A binder for this site on the transcription antitermination protein NusB has to cover oily and aromatic side chains while accommodating the charges, amides and backbone groups scattered among them. Covering the oily parts releases water, but each polar group buried along the way may need a new partner.

Target: MNHLQDTTIKSPSPPFAGKRRARVLAVQCLYNIALTPENVKPANHIIADILAYGANASEELDQQYFLSLIKSAYSNISSLHKNLQKYLANGWKVGRLPEPIQAILVLAAYELIYNFEVPVRILINEYIEITKIFNHPGEAGFVNSILDKISKEFSREQ

Starting binder, 94 residues: DLDFDDDFNEEDFERFMRRLARAMRRFNRRFGGFNDDDDFEEYFDGMRAFERMIKNARRNGLLKNPRHRRRLKRLMQKLMGFSPEFLEFLFFVI

Predicted starting complex, target first:
């Protein structure tokens, strides 16, 4: 008999799908803040609108994780940029990187430094997969090299 | 003709779209096969140029019209290969 496409009833939700959606949404949020002049819309209004959009688009979105991540990363963005600077080759400035790459690096650095509940390799993989959403393939390698350096400093990984 | 109610932002928007499309096509000819990690500086400078053009269009009010935003999203998808997921996230909140 036909095993018709009875829609993925009982597909298990991945345990991290809501957090992955929150990370992607946070990258989008920082990207939109960067591309929106302050006099057009301030950052806190963008955060609220992006949350409403993301919550309407997916019931799986971990809204609390998104808000915690974006607010903490944005409030520390100058410090995170300065920290990132030391992992770039001489002559590079973080501000010269495309805005999606800056957003990914800021959010990933924040989580690598402060989120000990997620294994480092999982965090790096998450942000590499997010980089591939936006990407020319070379950008994923660039991001990976930087996150690897950060992880060695803060996680004592080999 | 009723279409002369189009404001001059339509002409400015069309000029913006032509300039952006021309810049993106040149970028893709130069970097479309670029998969080498040798020259990120020039590649990234090109991406920053697009971002400045879009930010200026927002500053000048050219992206207030939902039809203009939709056309911009289609152009970016066509010429830069952005995923539909990223384009939904390129959020033009007005």
């Amino acid at each position: 008999m036909n095993h018709l496409q009875d829609t993925t009833i009982k597909s298990p939700s991945p345990p991290f799908a809501g957090k992955r959606r929150a990370r992607v949404l946070a990258v989008q949020c920082l990207y939109n803040i960067a591309l929106t002049p302050e006099n057009v819309k301030p950052a806190n209004h963008i955060i609220a609108d992006i949350l409403a959009y993301g919550a309407n688009a997916s019931e799986e979105l971990d809204q609390q994780y998104f808000l915690s991540l974006i607010k903490s990363a944005y409030s520390n963005i100058s410090s995170l940029h300065k920290n990132l600077q030391k992992y770039l080759a001489n002559g590079w400035k973080v501000g010269r990187l495309p805005e999606p790459i800056q957003a990914i690096l800021v959010l990933a650095a924040y989580e690598l430094i402060y989120n000990f509940e997620v294994p480092v390799r999982i965090l790096i993989n998450e942000y590499i997969e997010i980089t591939k959403i936006f990407n020319h393939p070379g950008e994923a390698g660039f991001v990976n090299s930087i996150l690897d350096k950060i992880s060695k400093e803060f996680s004592r990984e080999q | 003709d009723l279409d002369f109610d189009d404001d001059f932002n339509e002409e400015d928007f069309e000029r913006f779209m032509r300039r952006l499309a021309r810049a993106m096509r040149r970028f893709n000819r130069r970097f479309g096969g670029f998969n080498d990690d040798d020259d990120f500086e020039e590649y990234f400078d090109g991406m920053r140029a697009f971002e400045r053009m879009i930010k200026n269009a927002r500053r000048n009010g050219l992206l207030k019209n939902p039809r203009h935003r939709r056309r911009l999203k289609r152009l970016m998808q066509k010429l830069m290969g952005f995923s539909p997921e990223f384009l939904e996230f390129l959020f033009f909140v007005i």

Every structure and binding effect here was computed, not measured. Each mutant carried one substitution in the binder and was compared with the parent, the best design up to that point.

## K55->L

K55, in the binder's second helix, hydrogen-bonded to the backbone of the target's A34 and lay against L35 and P37. In our computational screen, K55->L was predicted to weaken binding. The pose shifted, and leucine, which cannot donate a side-chain hydrogen bond, kept only L35. Losing that anchor probably contributed.

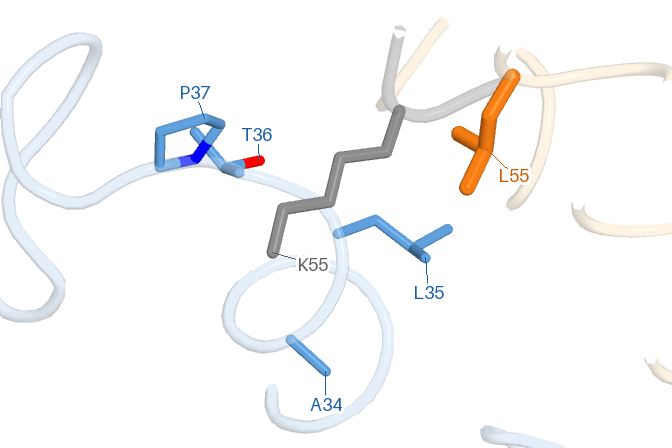
K55->L beside target residues A34, L35, T36 and P37, with the old side chain gray, the new one orange and the target blue. Each close-up shows one of several predicted models, with close polar atoms joined by dashes; only those that persist from model to model count as bonds in the text.

## L63->F

L63 sat in a binder loop with no consistent target contact. Between the parent and L63->F, the predictions favored neither. Phenylalanine found no lasting partner either, so its extra bulk presumably had nothing to cover.

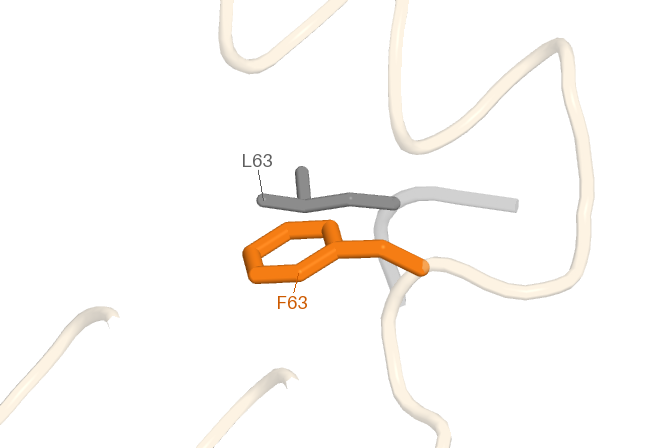
L63->F, with no target residue near enough to draw.

## E88->T

E88, in the binder's fourth helix, only grazed the target's Q28 and Y53. For E88->T, the model expected binding to hold. Threonine settled against Y53, but exchanging a charge for this contact apparently offered no net gain.

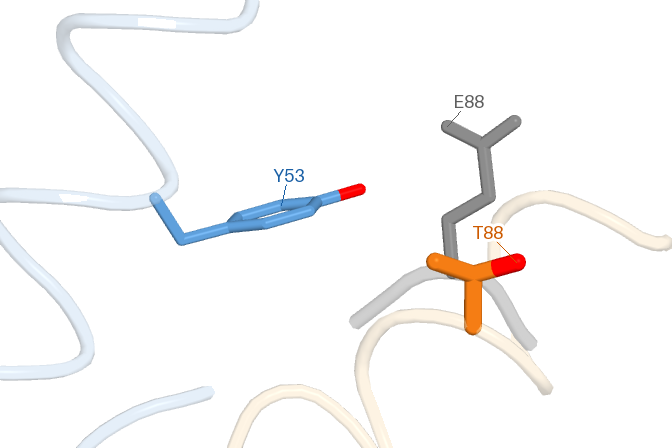
E88->T beside the target's Y53.

## F40->I

F40, in the second helix, rested on the target's G138 and F142. With F40->I, we saw tighter predicted binding, and this mutant became the parent. Isoleucine merely brushed W92 and F142, while the binder's V93 gained contact with the target's I50. The smaller side chain may have let the binder settle differently, though the local contacts did not explain the gain.

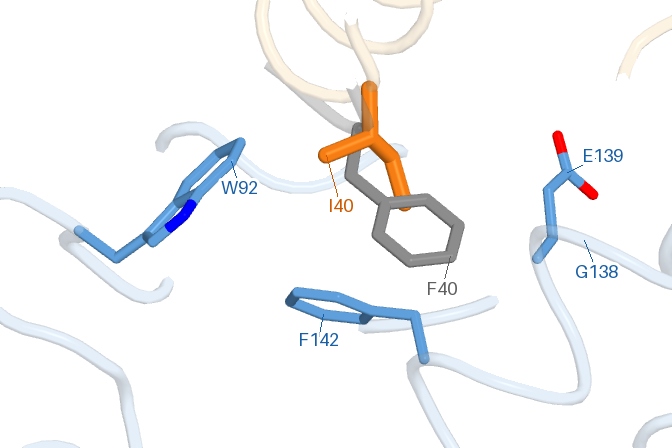
F40->I among target residues W92, G138, E139 and F142.

## L90->A

From the fourth helix, L90 touched the target's Y31 and L35. L90->A was predicted to weaken binding sharply. Alanine still met Y31 but no longer reached L35, suggesting that this hydrophobic patch needed leucine's bulk.

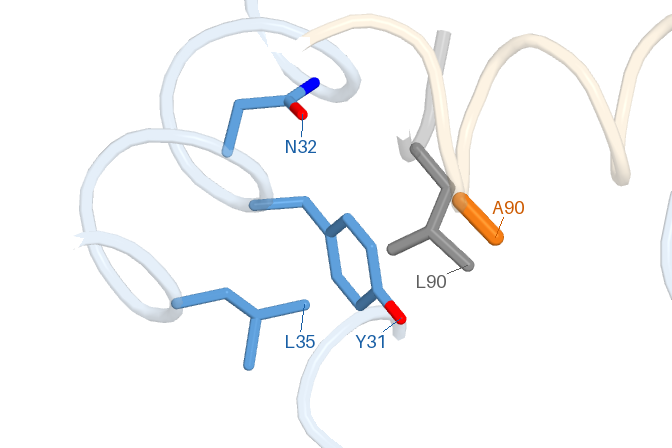
L90->A beside target residues Y31, N32 and L35.

## K55->Q

The parent's K55 still engaged the target's A34 backbone, L35 and P37. Of the parent and K55->Q, the better predicted binder was the parent. Glutamine kept only L35, and the binder's R48 lost contact with the target's R96, L97 and P98. Although glutamine can donate hydrogen bonds, it may have been too short to replace lysine.

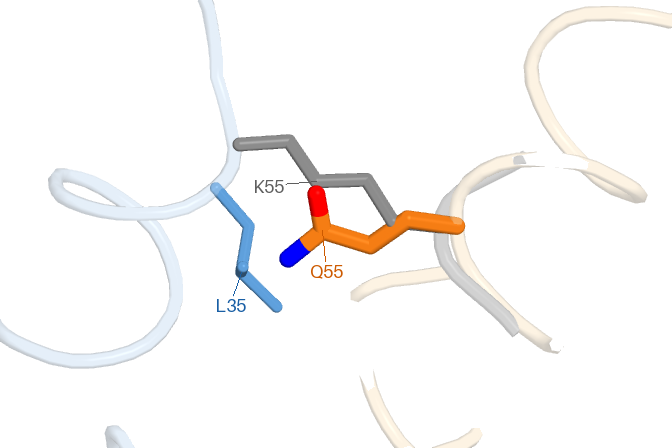
K55->Q beside the target's L35, with the parent superimposed on the mutant's pose.

## R48->D

R48, in the second helix, lay along target residues R96 to E99, hydrogen-bonding to the G95 backbone and forming a salt bridge with E99. For R48->D, the model expected binding to fall steeply. It could not place the mutant reliably, leaving the new contacts unknown. A short acid would plausibly forfeit arginine's interactions and repel E99.

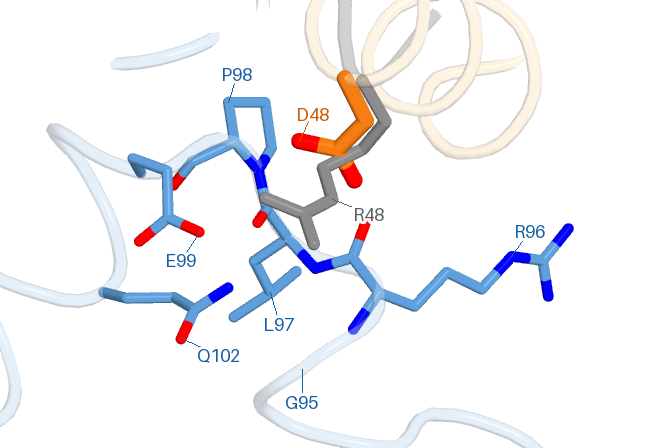
R48->D, superimposed on the parent's pose, near target residues G95 to E99 and Q102.

## F86->K

F86, in the fourth helix, nestled against the target's Y31, P100 and F134. Introducing F86->K gave tighter predicted binding, so it was carried forward alongside F40->I. Lysine kept contact with F134 and added a hydrogen bond to its backbone. It probably suited the spot by combining a greasy stem with a polar tip.

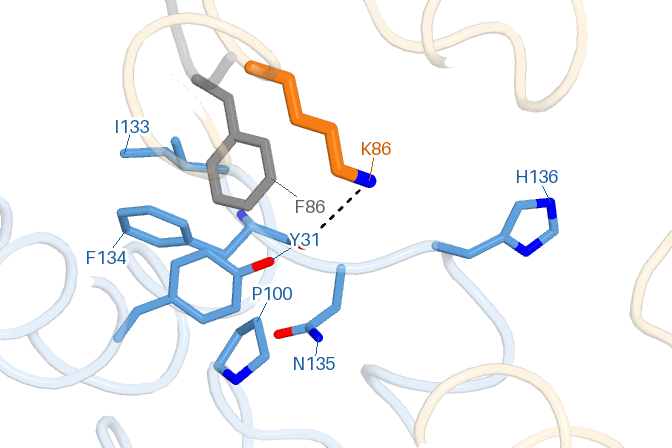
F86->K among target residues Y31, P100, I133, F134 and H136.

## F89->E

F89, also in the fourth helix, contacted the target's Q28, I133 and F134, and its backbone hydrogen-bonded to Q28. The screen predicted that F89->E would weaken binding greatly. Glutamate retained only a glancing contact with I133. A negative charge was probably costly beside these nonpolar side chains.

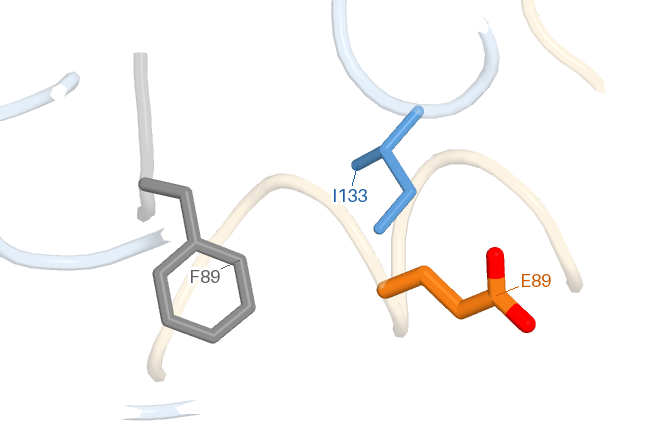
F89->E near the target's I133, with the parent superimposed on the mutant's pose.

## E51->Q

E51, in the second helix, touched the target's L35, P98 and E99, hydrogen-bonding to the E99 backbone despite their like charges. Between the parent and E51->Q, the parent was predicted to bind far better. Glutamine kept P98 and the hydrogen bond but lost the contacts with L35 and the rest of E99. Those losses hardly explained so large a drop. Perhaps the acid also helped position the binder's nearby R48 or K55.

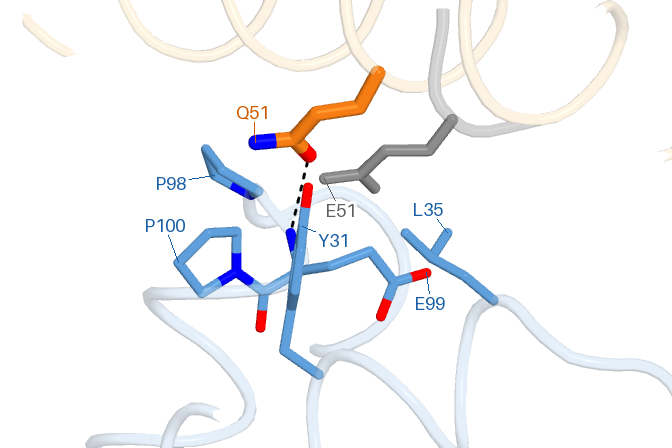
E51->Q among target residues Y31, L35, P98, E99 and P100.

## F89->Y

The parent's F89 still lay against the target's Q28, I133 and F134. For F89->Y, binding was expected to stay about level. Tyrosine preserved I133, F134 and the backbone hydrogen bond to Q28, and also reached V24. One uncharged ring seemed to serve as well as the other.

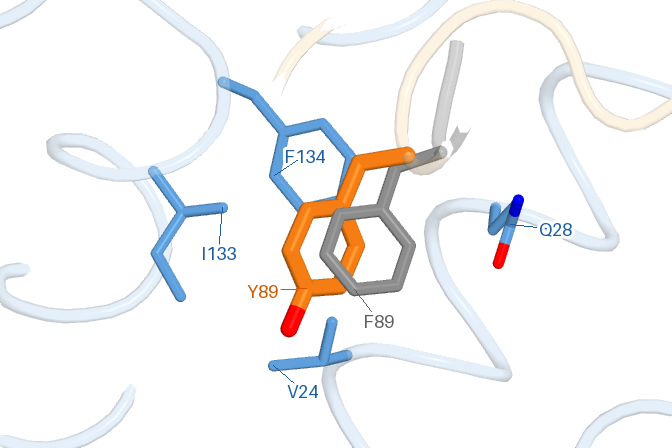
F89->Y among target residues V24, Q28, I133 and F134.

## K55->R

K55 linked the binder to the target's A34 backbone, L35 and P37. With K55->R, we saw looser predicted binding. Arginine kept the charge, the hydrogen bond and P37, but lost L35. Of the residues tried here, only lysine combined all these interactions, which suggested that shape mattered as well as charge.

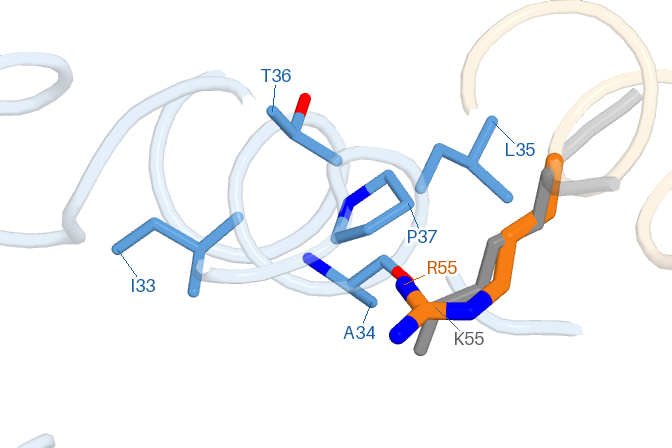
K55->R beside target residues I33 to P37.

## V93->A

V93, in the binder's tail, made only faint contact with the target's N32. V93->A was predicted to leave binding essentially unchanged. Alanine tucked against N32 and hydrogen-bonded to it through its backbone, perhaps making up for the lost bulk.

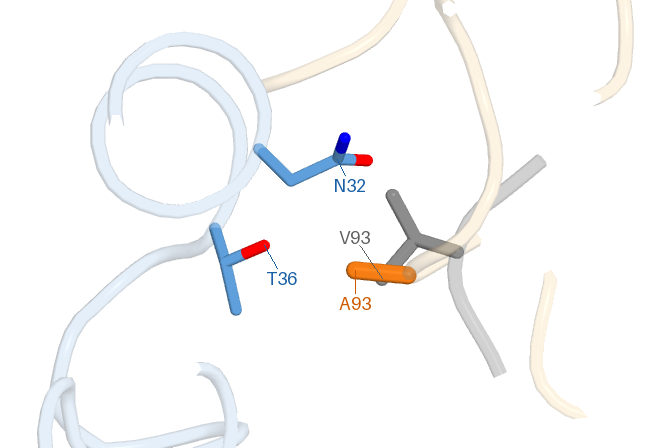
V93->A near the target's N32 and T36.

## K86->I

K86 leaned on the target's F134 and hydrogen-bonded to its backbone. Of the parent and K86->I, the predictions preferred the parent. Isoleucine touched I133 instead and lost the hydrogen bond. Like phenylalanine before it, it lacked the polar tip that seemed useful here.

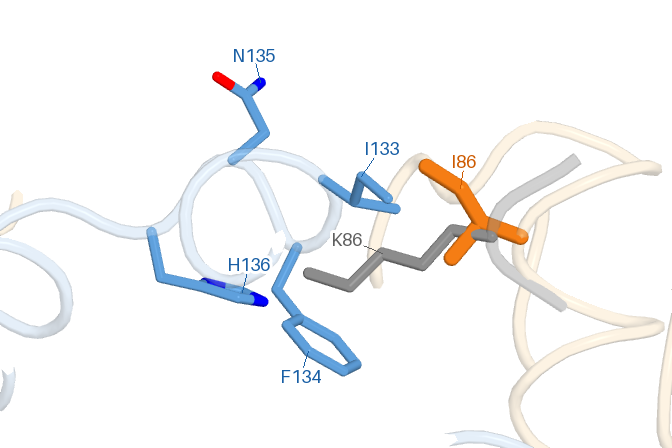
K86->I beside target residues I133 to H136.

## F44->M

F44, in the second helix, filled a largely hydrophobic hollow lined by the target's W92, L97, P98, I101, E139 and F142. For F44->M, the model expected binding to hold. Methionine reached the same residues, implying that nonpolar bulk mattered more than an aromatic ring.

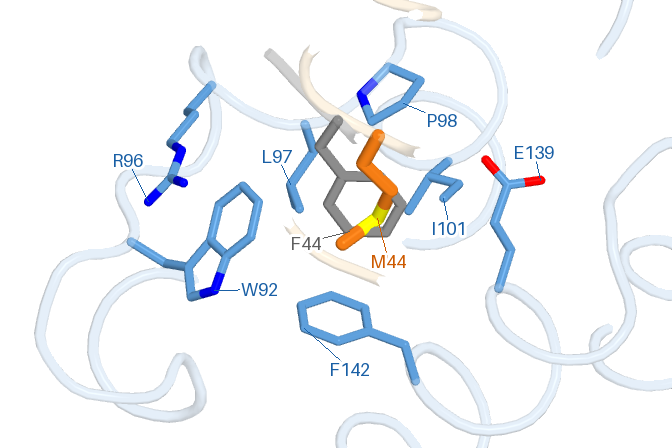
F44->M among target residues W92, L97, P98, I101, E139 and F142.

## V93->G

The parent's V93 just skimmed the target's N32. Introducing V93->G gave looser predicted binding. Glycine stayed marginal at N32, and the binder's F44 lost contact with the target's I101. Since alanine was tolerated, removing the side chain entirely may have left the tail too flexible.

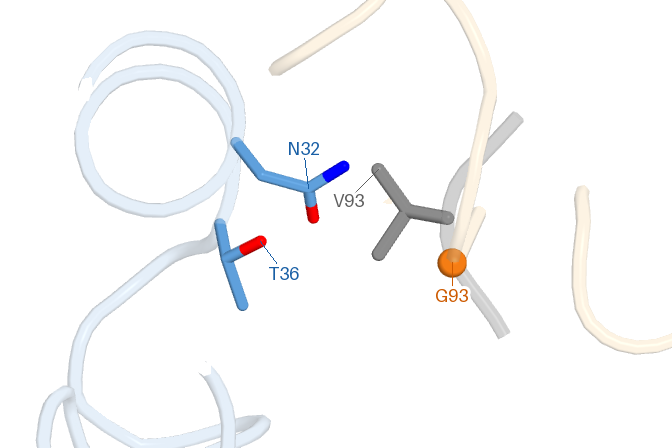
V93->G near the target's N32 and T36.

## F89->G

F89 covered the target's Q28, I133 and F134, with a backbone hydrogen bond to Q28. In the screen, F89->G was predicted to strengthen binding, and it was kept. Glycine's backbone hydrogen-bonded to N32. The binder's E85 gained backbone hydrogen bonds to the target's Q28 and Y31, and its S83 bonded to the I133 backbone. Removing the ring may have let the helix sit closer, without the charge that glutamate had brought.

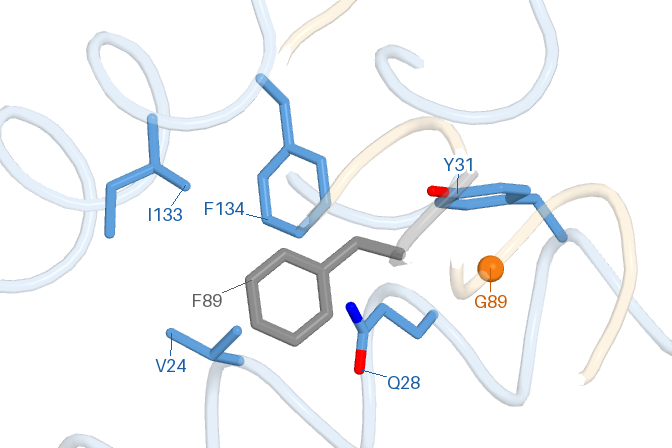
F89->G among target residues V24, Q28, Y31, I133 and F134.

## What the target wants

The best design combined F40->I + F86->K + F89->G. It was predicted to bind far better than the starting binder, with a confidently modelled interface.

Final binder: DLDFDDDFNEEDFERFMRRLARAMRRFNRRFGGFNDDDDIEEYFDGMRAFERMIKNARRNGLLKNPRHRRRLKRLMQKLMGFSPEKLEGLFFVI

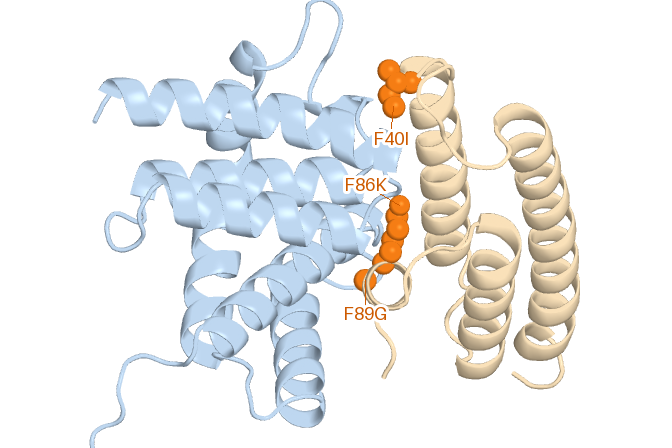
The final complex, with the target pale blue, the binder pale orange and side chains that differ from the start as orange spheres.

On the binder's second helix, the predictions favored a large nonpolar residue at 44, either phenylalanine or methionine, for the hollow around the target's W92 and F142. They favored arginine at 48 for the target's G95 backbone and E99, glutamate at 51 despite the neighboring acid, and lysine at 55 for the stretch from A34 to P37. At 40, isoleucine was preferred to phenylalanine.

On the fourth helix, they favored leucine at 90 against the target's Y31, lysine at 86 to reach the F134 backbone, and glycine at 89, apparently making room for backbone hydrogen bonds. Binder positions 63 and 88 tolerated the changes tried.

The predictions argued against acids at 48 or 89, neutralizing 51, replacing either lysine, shrinking 90 to alanine and stripping 93 to glycine.